The target is a sulfurtransferase TusA family protein from Thalassotalea, possibly one domain of a longer chain; TusA proteins are best known as sulfur carriers in the cell. The binder is a nanobody of 120 residues, and both chains are numbered sequentially from their first residue.

Target sequence: MADFLVYDGRNDKCPLPLVTTKLLLKKLASGEKAVVHLKDPGSLADIPAWLQTQRVRICQKTNADASVTLTITKE

Starting nanobody sequence: QVQLQESGGGLVQAGGSLRLSCAASGSISSIYWMGWYRQAPGKQRELVAAIDSDGDTLYANSVKGRFTISRDNAANTVYLQMNSLKPEDTAVYYCNVAILGVGNLLRTYWGQGTQVTVSS

Here is the predicted structure of the unmutated complex.
């Protein structure tokens, strides 16, 4: 079973989700994944935009409660 | 059931120094990161400094060379040494900790905040 870090940031507001995501990526080795749950509108704009500048793959799912789940794989 | 106790804020003249402390207690499995954020009136809360369990640090550009973050892992305590303080550093400073729980689930917790006022 893959052992992913999961950050539940659904109750966190900008800038904490972005900072936390940056710190998570620092800890990932190549090929490792982390899952991030977000709801804050500022974070939903900022985090995907920042991730485009990083060497990562992103899978994004919008949930029924309007939260977003990002699965981030470090390349 | 995580409790954060901040101390060390206050009023200081420009060029002065303060040392902030934040001690975490309660149901603590593993503290992944500790850090300091600040918020001035009318502004968004911003990162000041963070330190991970390995001792790696991250600083806001505005505080590099003036502020030093450190942690005492045995005491679950983070410190912020603030030197060469400027009026622009005036803000409420908040401790934030990220705790890794069951299922590799990371959650964060905020302190109540401590006021730092730097007079010119």
């Amino acid at each position: 079973m893959a052992d992913f870090l999961v950050y539940d940031g659904r109750n966190d507001k900008c800038p904490l989700p972005l900072v936390t995501t940056k710190l998570l990526l620092k800890k990932l080795a190549s090929g490792e994944k982390a899952v991030v749950h977000l709801k804050d509108p500022g974070s939903l704009a900022d985090i995907p935009a920042w991730l485009q500048t990083q060497r990562v793959r992103i899978c994004q799912k919008t949930n029924a409660d309007a939260s977003v789940t990002l699965t981030i794989t470090k390349e | 059931q995580v409790q954060l106790q901040e101390s060390g804020g206050g009023l200081v003249q420009a060029g002065g120094s303060l040392r902030l402390s934040c001690a975490a207690s309660g149901s603590i499995s593993s503290i992944y990161w500790m850090g300091w954020y600040r918020q001035a009136p009318g502004k968004q809360r911003e990162l000041v400094a963070a330190i991970d369990s390995d001792g790696d640090t991250l600083y806001a550009n505005s505080v590099k060379g003036r502020f030093t973050i450190s942690r005492d892992n045995a005491a679950n305590t983070v410190y912020l040494q603030m030197n060469s303080l400027k009026p622009e550093d005036t803000a409420v400073y908040y401790c934030n900790v990220a705790i890794l729980g069951v299922g590799n689930l990371l959650r964060t917790y905020w302190g109540q905040g401590t006021q730092v006022t730097v007079s010119s």

Both the structures and the effects on binding described here are computed by a prediction model; none has been measured at the bench.

In the starting model, the nanobody sits on a face of the target built from a loop (Asp3 to Leu5), a short strand (Val6 to Asp8) and a helix lined with Leu16, Val19, Thr20, Leu23, Leu24, Lys26 and Lys27. CDR3 runs along the strand: the backbone of the binder's Asn104 bonds to that of the target's Val6, and the backbone of Leu106 bonds to Val6 and Asp8. Binder Arg107 forms a salt bridge with target Asp8, and Thr108 hydrogen-bonds to Asp12. In CDR2, Asp52 and Asp54 both pair with target Lys27. In CDR1, Tyr32 contacts Leu5 and Lys27, while Trp33 covers Leu23 and Leu24. Framework residues Tyr37, Leu47 and Trp110 rest against the start of the helix.

The first candidate carries R107Y, in CDR3. In the starting design, Arg107 holds the target's Asp8 through a salt bridge. R107Y — effect: predicted to be unfavorable for binding, so the starting design remains the current lead. Tyr107 finds no lasting contact on the target, and the binder's Asp52 also loses its salt bridge with Lys27, although Ser53 gains a hydrogen bond there. A likely reason is that tyrosine, being uncharged, cannot replace the ionic pairing with Asp8.

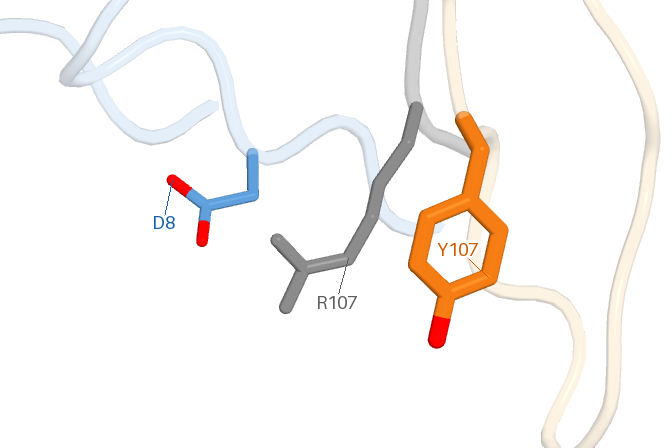
R107Y beside the target's Asp8, with the old side chain in gray, the new one in orange and the target residue in blue. The close-ups each come from a single predicted structure, whose polar contacts are dashed; the discussion ignores those that don't recur across predictions.

The next candidate is L58I, in CDR2. Leu58 sits at the margin of the interface, close to the target's Leu23 but without firm contact. L58I appears to have no effect on binding to the target in the model, and the current lead is unchanged. Ile58 lies just as loosely near Val19, Leu23 and Lys26. The two side chains are isomers, equally greasy and similar in bulk, which probably explains the indifference.

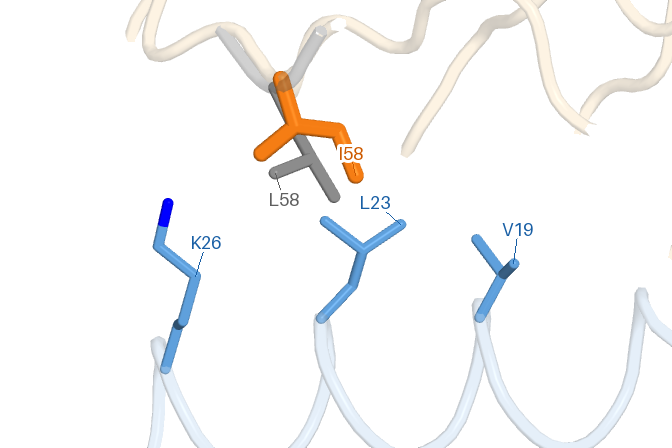
L58I near the target's Val19, Leu23 and Lys26.

D56E follows, also in CDR2. Asp56 lies near the target's Lys26 without engaging it firmly. Introduced into the binder, D56E gives a predicted affinity that is conserved, and the lead stays as it is. The longer Glu56 does form a salt bridge with Lys26, yet no gain follows. Perhaps a charge pair between two flexible side chains adds little here.

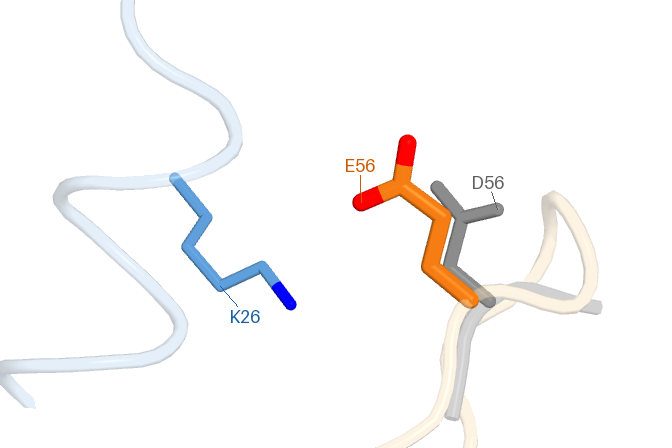
D56E facing the target's Lys26.

Another candidate tests L105T, in CDR3. Leu105 lies against the target's Val6. L105T — effect: predicted to be favorable for binding; the substitution is carried forward, and the design bearing it becomes the current lead. Thr105 keeps the contact with Val6, and Trp33 of the binder now also reaches Thr20. Against that, Leu100 loses Leu5 and Leu106 loses Tyr7, so the contacts alone do not account for the gain. Threonine's smaller, more polar side chain may simply suit this spot better.

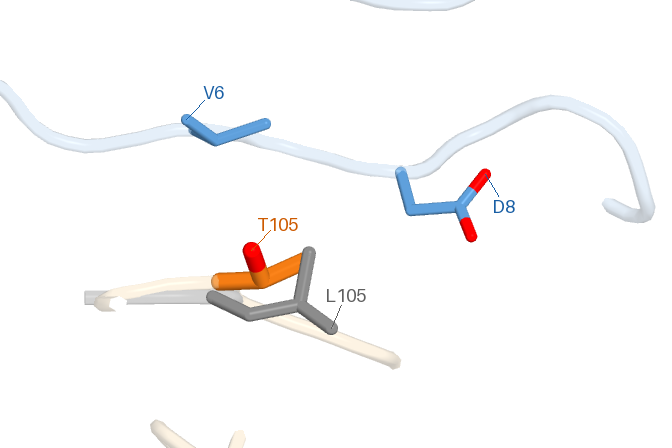
L105T by the target's Val6 and Asp8.

On this lead, the next substitution is L106P. Leu106 pairs through its backbone with Val6 and Asp8 of the target strand. L106P appears to impair binding to the target severely in the prediction, and it is not kept. The nanobody is modelled in a different pose, with Pro106 against Leu16, Val19 and Leu23 of the helix and the backbone bonds gone. Proline has no backbone N–H and is rigid, which likely makes it a poor partner for a strand.

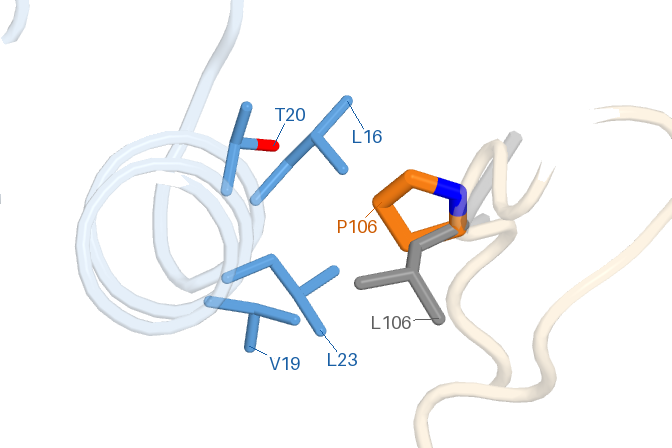
L106P in its own predicted pose, with the earlier binder laid over it, near the target's Leu16, Val19, Thr20 and Leu23.

N104V comes next. In the current lead, the side chain of Asn104 hydrogen-bonds to the backbone of the target's Phe4 and touches Leu5, while its own backbone bonds to Val6. Introduced into the binder, N104V gives an affinity that is, by prediction, strongly compromised, and the lead stands. Val104 keeps both the Leu5 contact and the backbone bond to Val6; what disappears is the bond to Phe4. Valine's side chain has no polar group with which to make it, the probable cause of the drop.

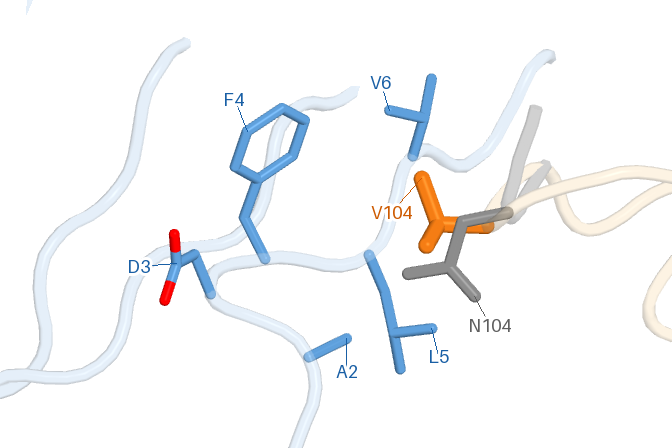
N104V at the target's loop, with Ala2, Asp3, Phe4, Leu5 and Val6 drawn.

R107Y is now tried again, this time beside Thr105. Arg107 still forms its salt bridge with the target's Asp8. R107Y — effect: predicted to be favorable for binding in this setting, and the lead now carries both L105T and R107Y. Tyr107 rests against Asp8, a contact it lacks when residue 105 is leucine, and the binder's Leu106 gains Leu5. The smaller neighbor may leave the aromatic ring room to settle, though the contacts do not show why this outweighs a salt bridge.

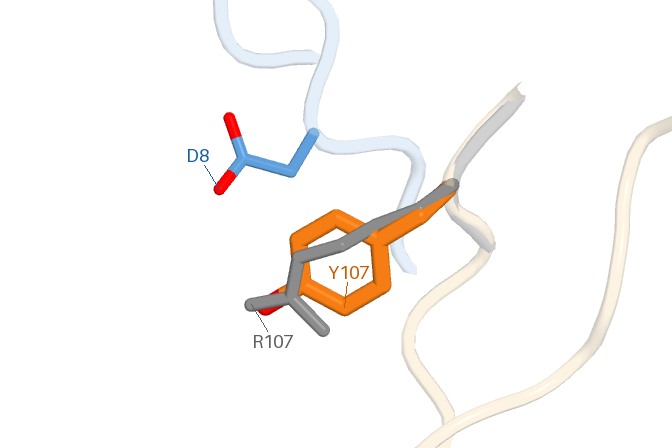
R107Y beside the target's Asp8, in the design that carries Thr105.

A paired candidate joins T57N/N104S. Thr57, in CDR2, only skims the target's Lys26; Asn104 makes its side-chain bond to the Phe4 backbone, its contact with Leu5 and its backbone bond to Val6. T57N/N104S appears to impair binding to the target in the model, and neither change is kept. Asn57 sits much as Thr57 did. Ser104 retains only the backbone bond to Val6. Serine is polar but shorter than asparagine, so it may not reach Phe4, though the pairing prevents a firm assignment.

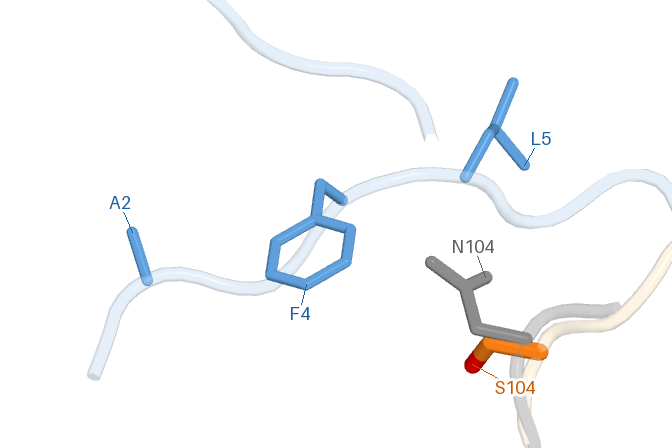
N104S, from the paired candidate, near the target's Ala2, Phe4 and Leu5.

The next pair is D54N/Y107N. Asp54 holds the target's Lys27 in a salt bridge, and Tyr107 lies against Asp8. Introduced into the binder, D54N/Y107N gives a predicted affinity that is compromised, and the lead is retained. Asn54 has no lasting contact, Asn107 merely grazes Asp8, and Thr105 loses its own contact with Asp8. Neutral asparagine cannot form an ionic pair with lysine, and it is smaller than tyrosine; either loss could be responsible.

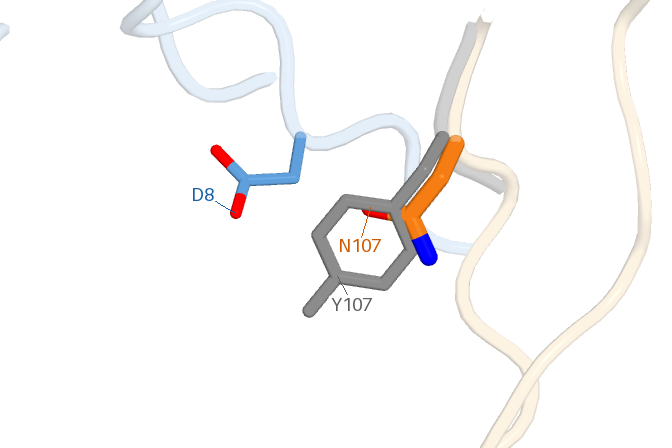
Y107N, from the paired candidate, beside the target's Asp8.

W33N/D52S changes CDR1 and CDR2 together. Trp33 spreads over the target's Thr20, Leu23, Leu24 and Lys27, while Asp52 now lies only loosely near Lys27. W33N/D52S — effect: predicted to be favorable for binding, and both substitutions join the current lead. Asn33 touches Leu23 alone and Ser52 lies close to it, but CDR2 gains: Asp56 reaches Lys26, and Leu58 reaches Lys22 and Leu23. Removing the bulky tryptophan may let this loop settle closer, although the two changes cannot be separated.

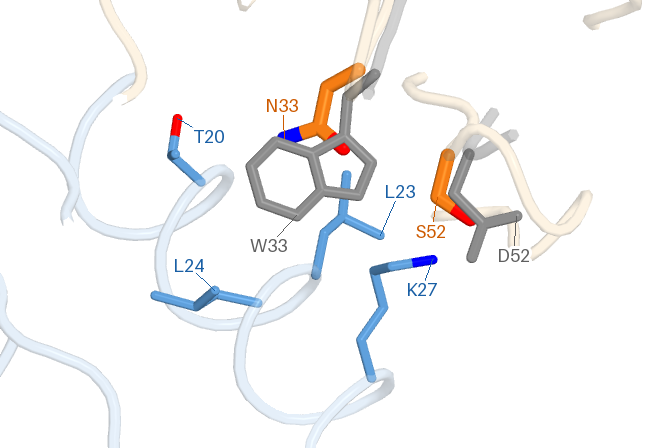
W33N/D52S over the target's helix, with Thr20, Leu23, Leu24 and Lys27 drawn.

D56Y is tried on this new lead. Asp56 now makes contact with the target's Lys26. D56Y appears to have no effect on binding to the target, as far as the model can tell, and it is set aside. Tyr56 touches both Leu23 and Lys26. The added aromatic surface perhaps offsets the loss of a negative charge beside lysine.

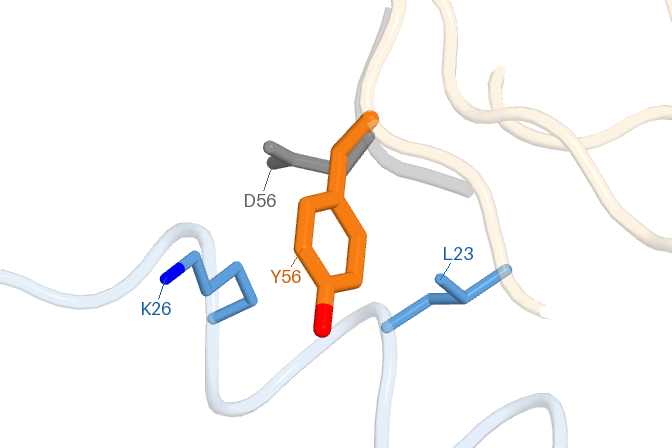
D56Y near the target's Leu23 and Lys26.

The next candidate combines N104G/T108S. Asn104 bonds to the Phe4 backbone and to Val6 and touches Leu5; Thr108 hydrogen-bonds to the target's Asp12 and rests against Asp12 and Leu16. Introduced into the binder, N104G/T108S gives an affinity that is expected to be compromised, and the lead stands. Gly104 only brushes Val6, Ser108 keeps just the hydrogen bond, and Leu106 loses Leu5. Glycine has no side chain to offer and serine lacks threonine's methyl group, so both may contribute.

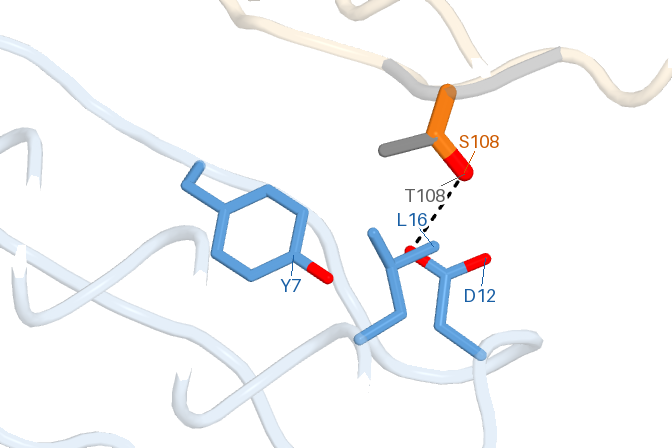
T108S, from the paired candidate, near the target's Tyr7, Asp12 and Leu16.

L106S returns to the center of CDR3. Leu106 now touches the target's Leu5 and Tyr7, besides its backbone bonds to Val6 and Asp8. L106S — effect: predicted to be strongly unfavorable for binding, and the lead is kept. Ser106 preserves both backbone bonds but loses Leu5 and Tyr7, and Asn104 lets go of Leu5 too. Serine is small and polar, so the missing greasy surface is the likely cause.

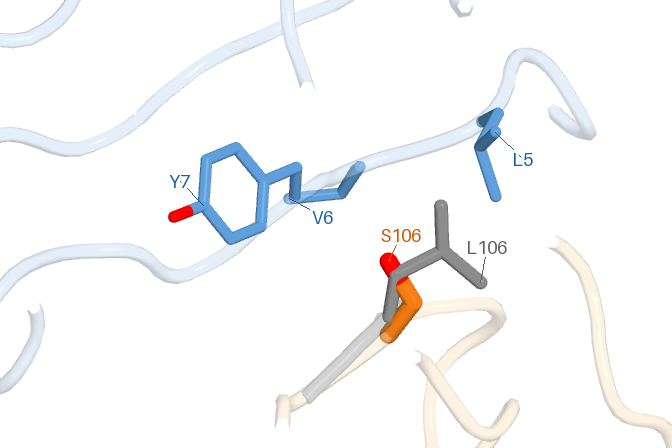
L106S against the target's Leu5, Val6 and Tyr7.

Y32I/L106R follows. Tyr32, in CDR1, touches the target's Leu5, Leu24 and Lys27; Leu106 has the contacts just described. Y32I/L106R appears to impair binding to the target heavily in the prediction, and the lead does not change. The model cannot place this variant reliably, so no new contacts can be read from it. A charged arginine is probably a poor replacement for leucine beside Leu5 and Tyr7, but the share due to Y32I is unknown.

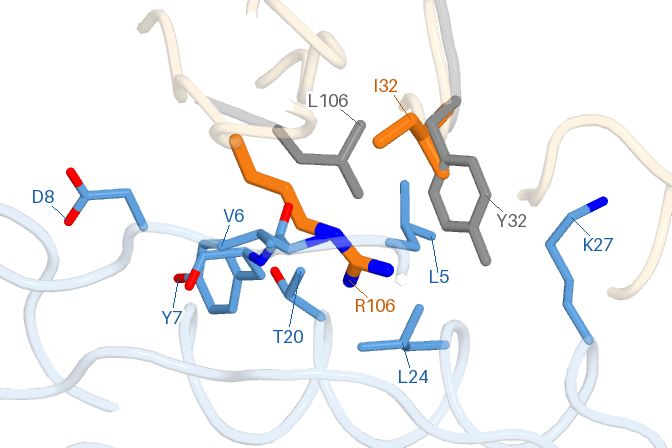
Y32I/L106R laid onto the earlier design's pose, with the target's Leu5, Val6, Tyr7, Asp8, Thr20, Leu24 and Lys27 drawn.

S53D/L106F is another pair. Ser53, in CDR2, hydrogen-bonds to the target's Lys27, and Leu106 fills its place by Leu5 and Tyr7. Introduced into the binder, S53D/L106F gives a predicted affinity that is conserved, and the lead remains. Asp53 forms a salt bridge with Lys27, while Phe106 keeps the backbone bonds and the old contacts and adds Val6 and Thr20. Tyr32, however, loses Lys27. Phenylalanine is large and greasy like leucine, which may be why it is tolerated.

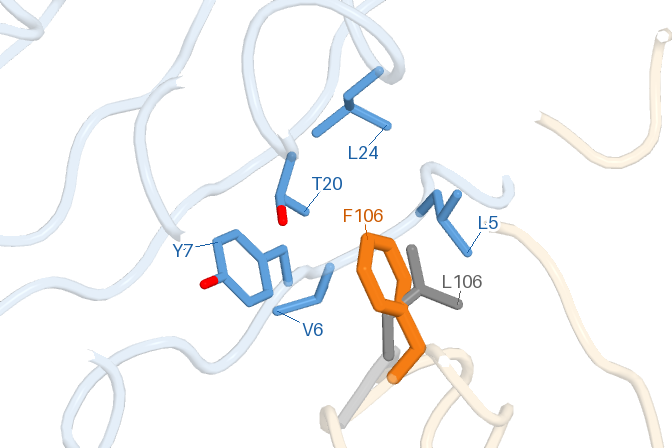
L106F, from the paired candidate, among the target's Leu5, Val6, Tyr7, Thr20 and Leu24.

S53G/T105V is tested next. Ser53 bonds to Lys27, and Thr105 touches the target's Val6 and Asp8. S53G/T105V — effect: unfavorable for binding, according to the model, and neither change is adopted. Gly53 loses Lys27, Val105 keeps Val6 but not Asp8, and Asn104 loses Leu5. Glycine has no side chain to bond with, and valine swaps threonine's hydroxyl for a methyl; which matters more is unresolved.

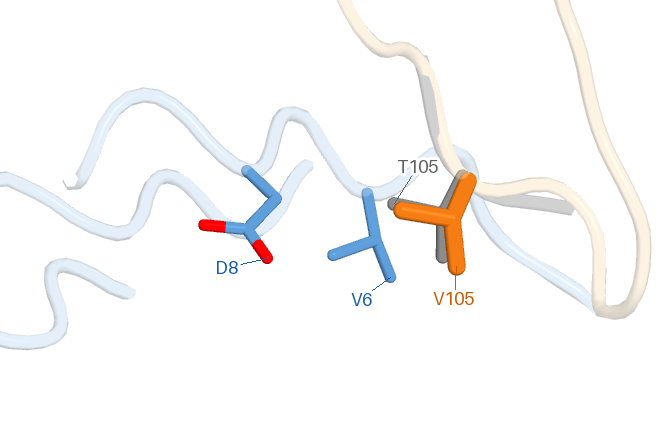
T105V, from the paired candidate, by the target's Val6 and Asp8.

The best design overall is therefore the lead carrying W33N, D52S, L105T and R107Y, predicted to bind far better than the starting nanobody.

Final nanobody sequence: QVQLQESGGGLVQAGGSLRLSCAASGSISSIYNMGWYRQAPGKQRELVAAISSDGDTLYANSVKGRFTISRDNAANTVYLQMNSLKPEDTAVYYCNVAILGVGNTLYTYWGQGTQVTVSS

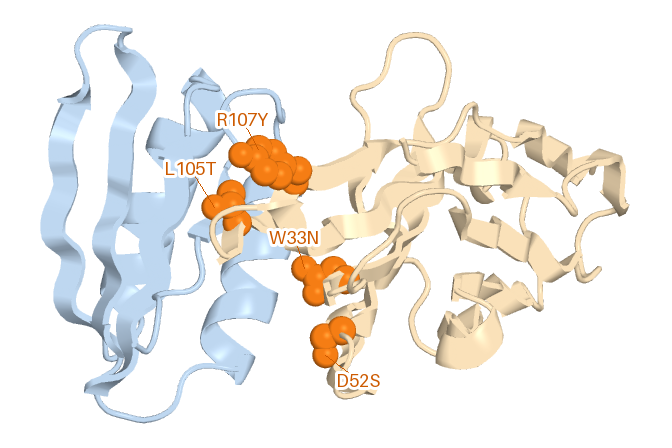
The whole final complex, with the target in pale blue, the binder in pale orange and the side chains that differ from the start shown as orange spheres.

Taken together, the predictions favor a binder whose CDR3 lies along the target's Val6–Asp8 strand. Position 106 needs a large, greasy side chain for Leu5 and Tyr7 and a backbone free to pair with the strand: leucine serves, phenylalanine is tolerated in a pair, and serine and proline each fail badly alone. Arginine fares as poorly, though alongside a second change. Position 104 favors asparagine, which bonds to the Phe4 backbone; valine alone is costly, and serine and glycine do worse within pairs. Threonine suits position 105 better than leucine, and probably better than valine. Tyrosine at 107 helps only once 105 is threonine, so these neighbors are best chosen together. Threonine at 108, reaching Asp12 and Leu16, seems worth keeping, on less certain evidence.

Over the helix, small polar residues at 33 and 52 are favored as a pair over tryptophan and aspartate. Lys27 invites an acid at 54 and a polar or acidic residue at 53, though neither position is tested alone. Positions 56 and 58 are forgiving: a new salt bridge to Lys26 brings no predicted gain. Tyr37, Leu47, Asn96 and Trp110 line the Pro15–Val19 end of the site but are never varied, so their importance remains an assumption. What to avoid is clearest at the strand: proline or a small polar residue at 106, and the loss of asparagine's side-chain bond at 104.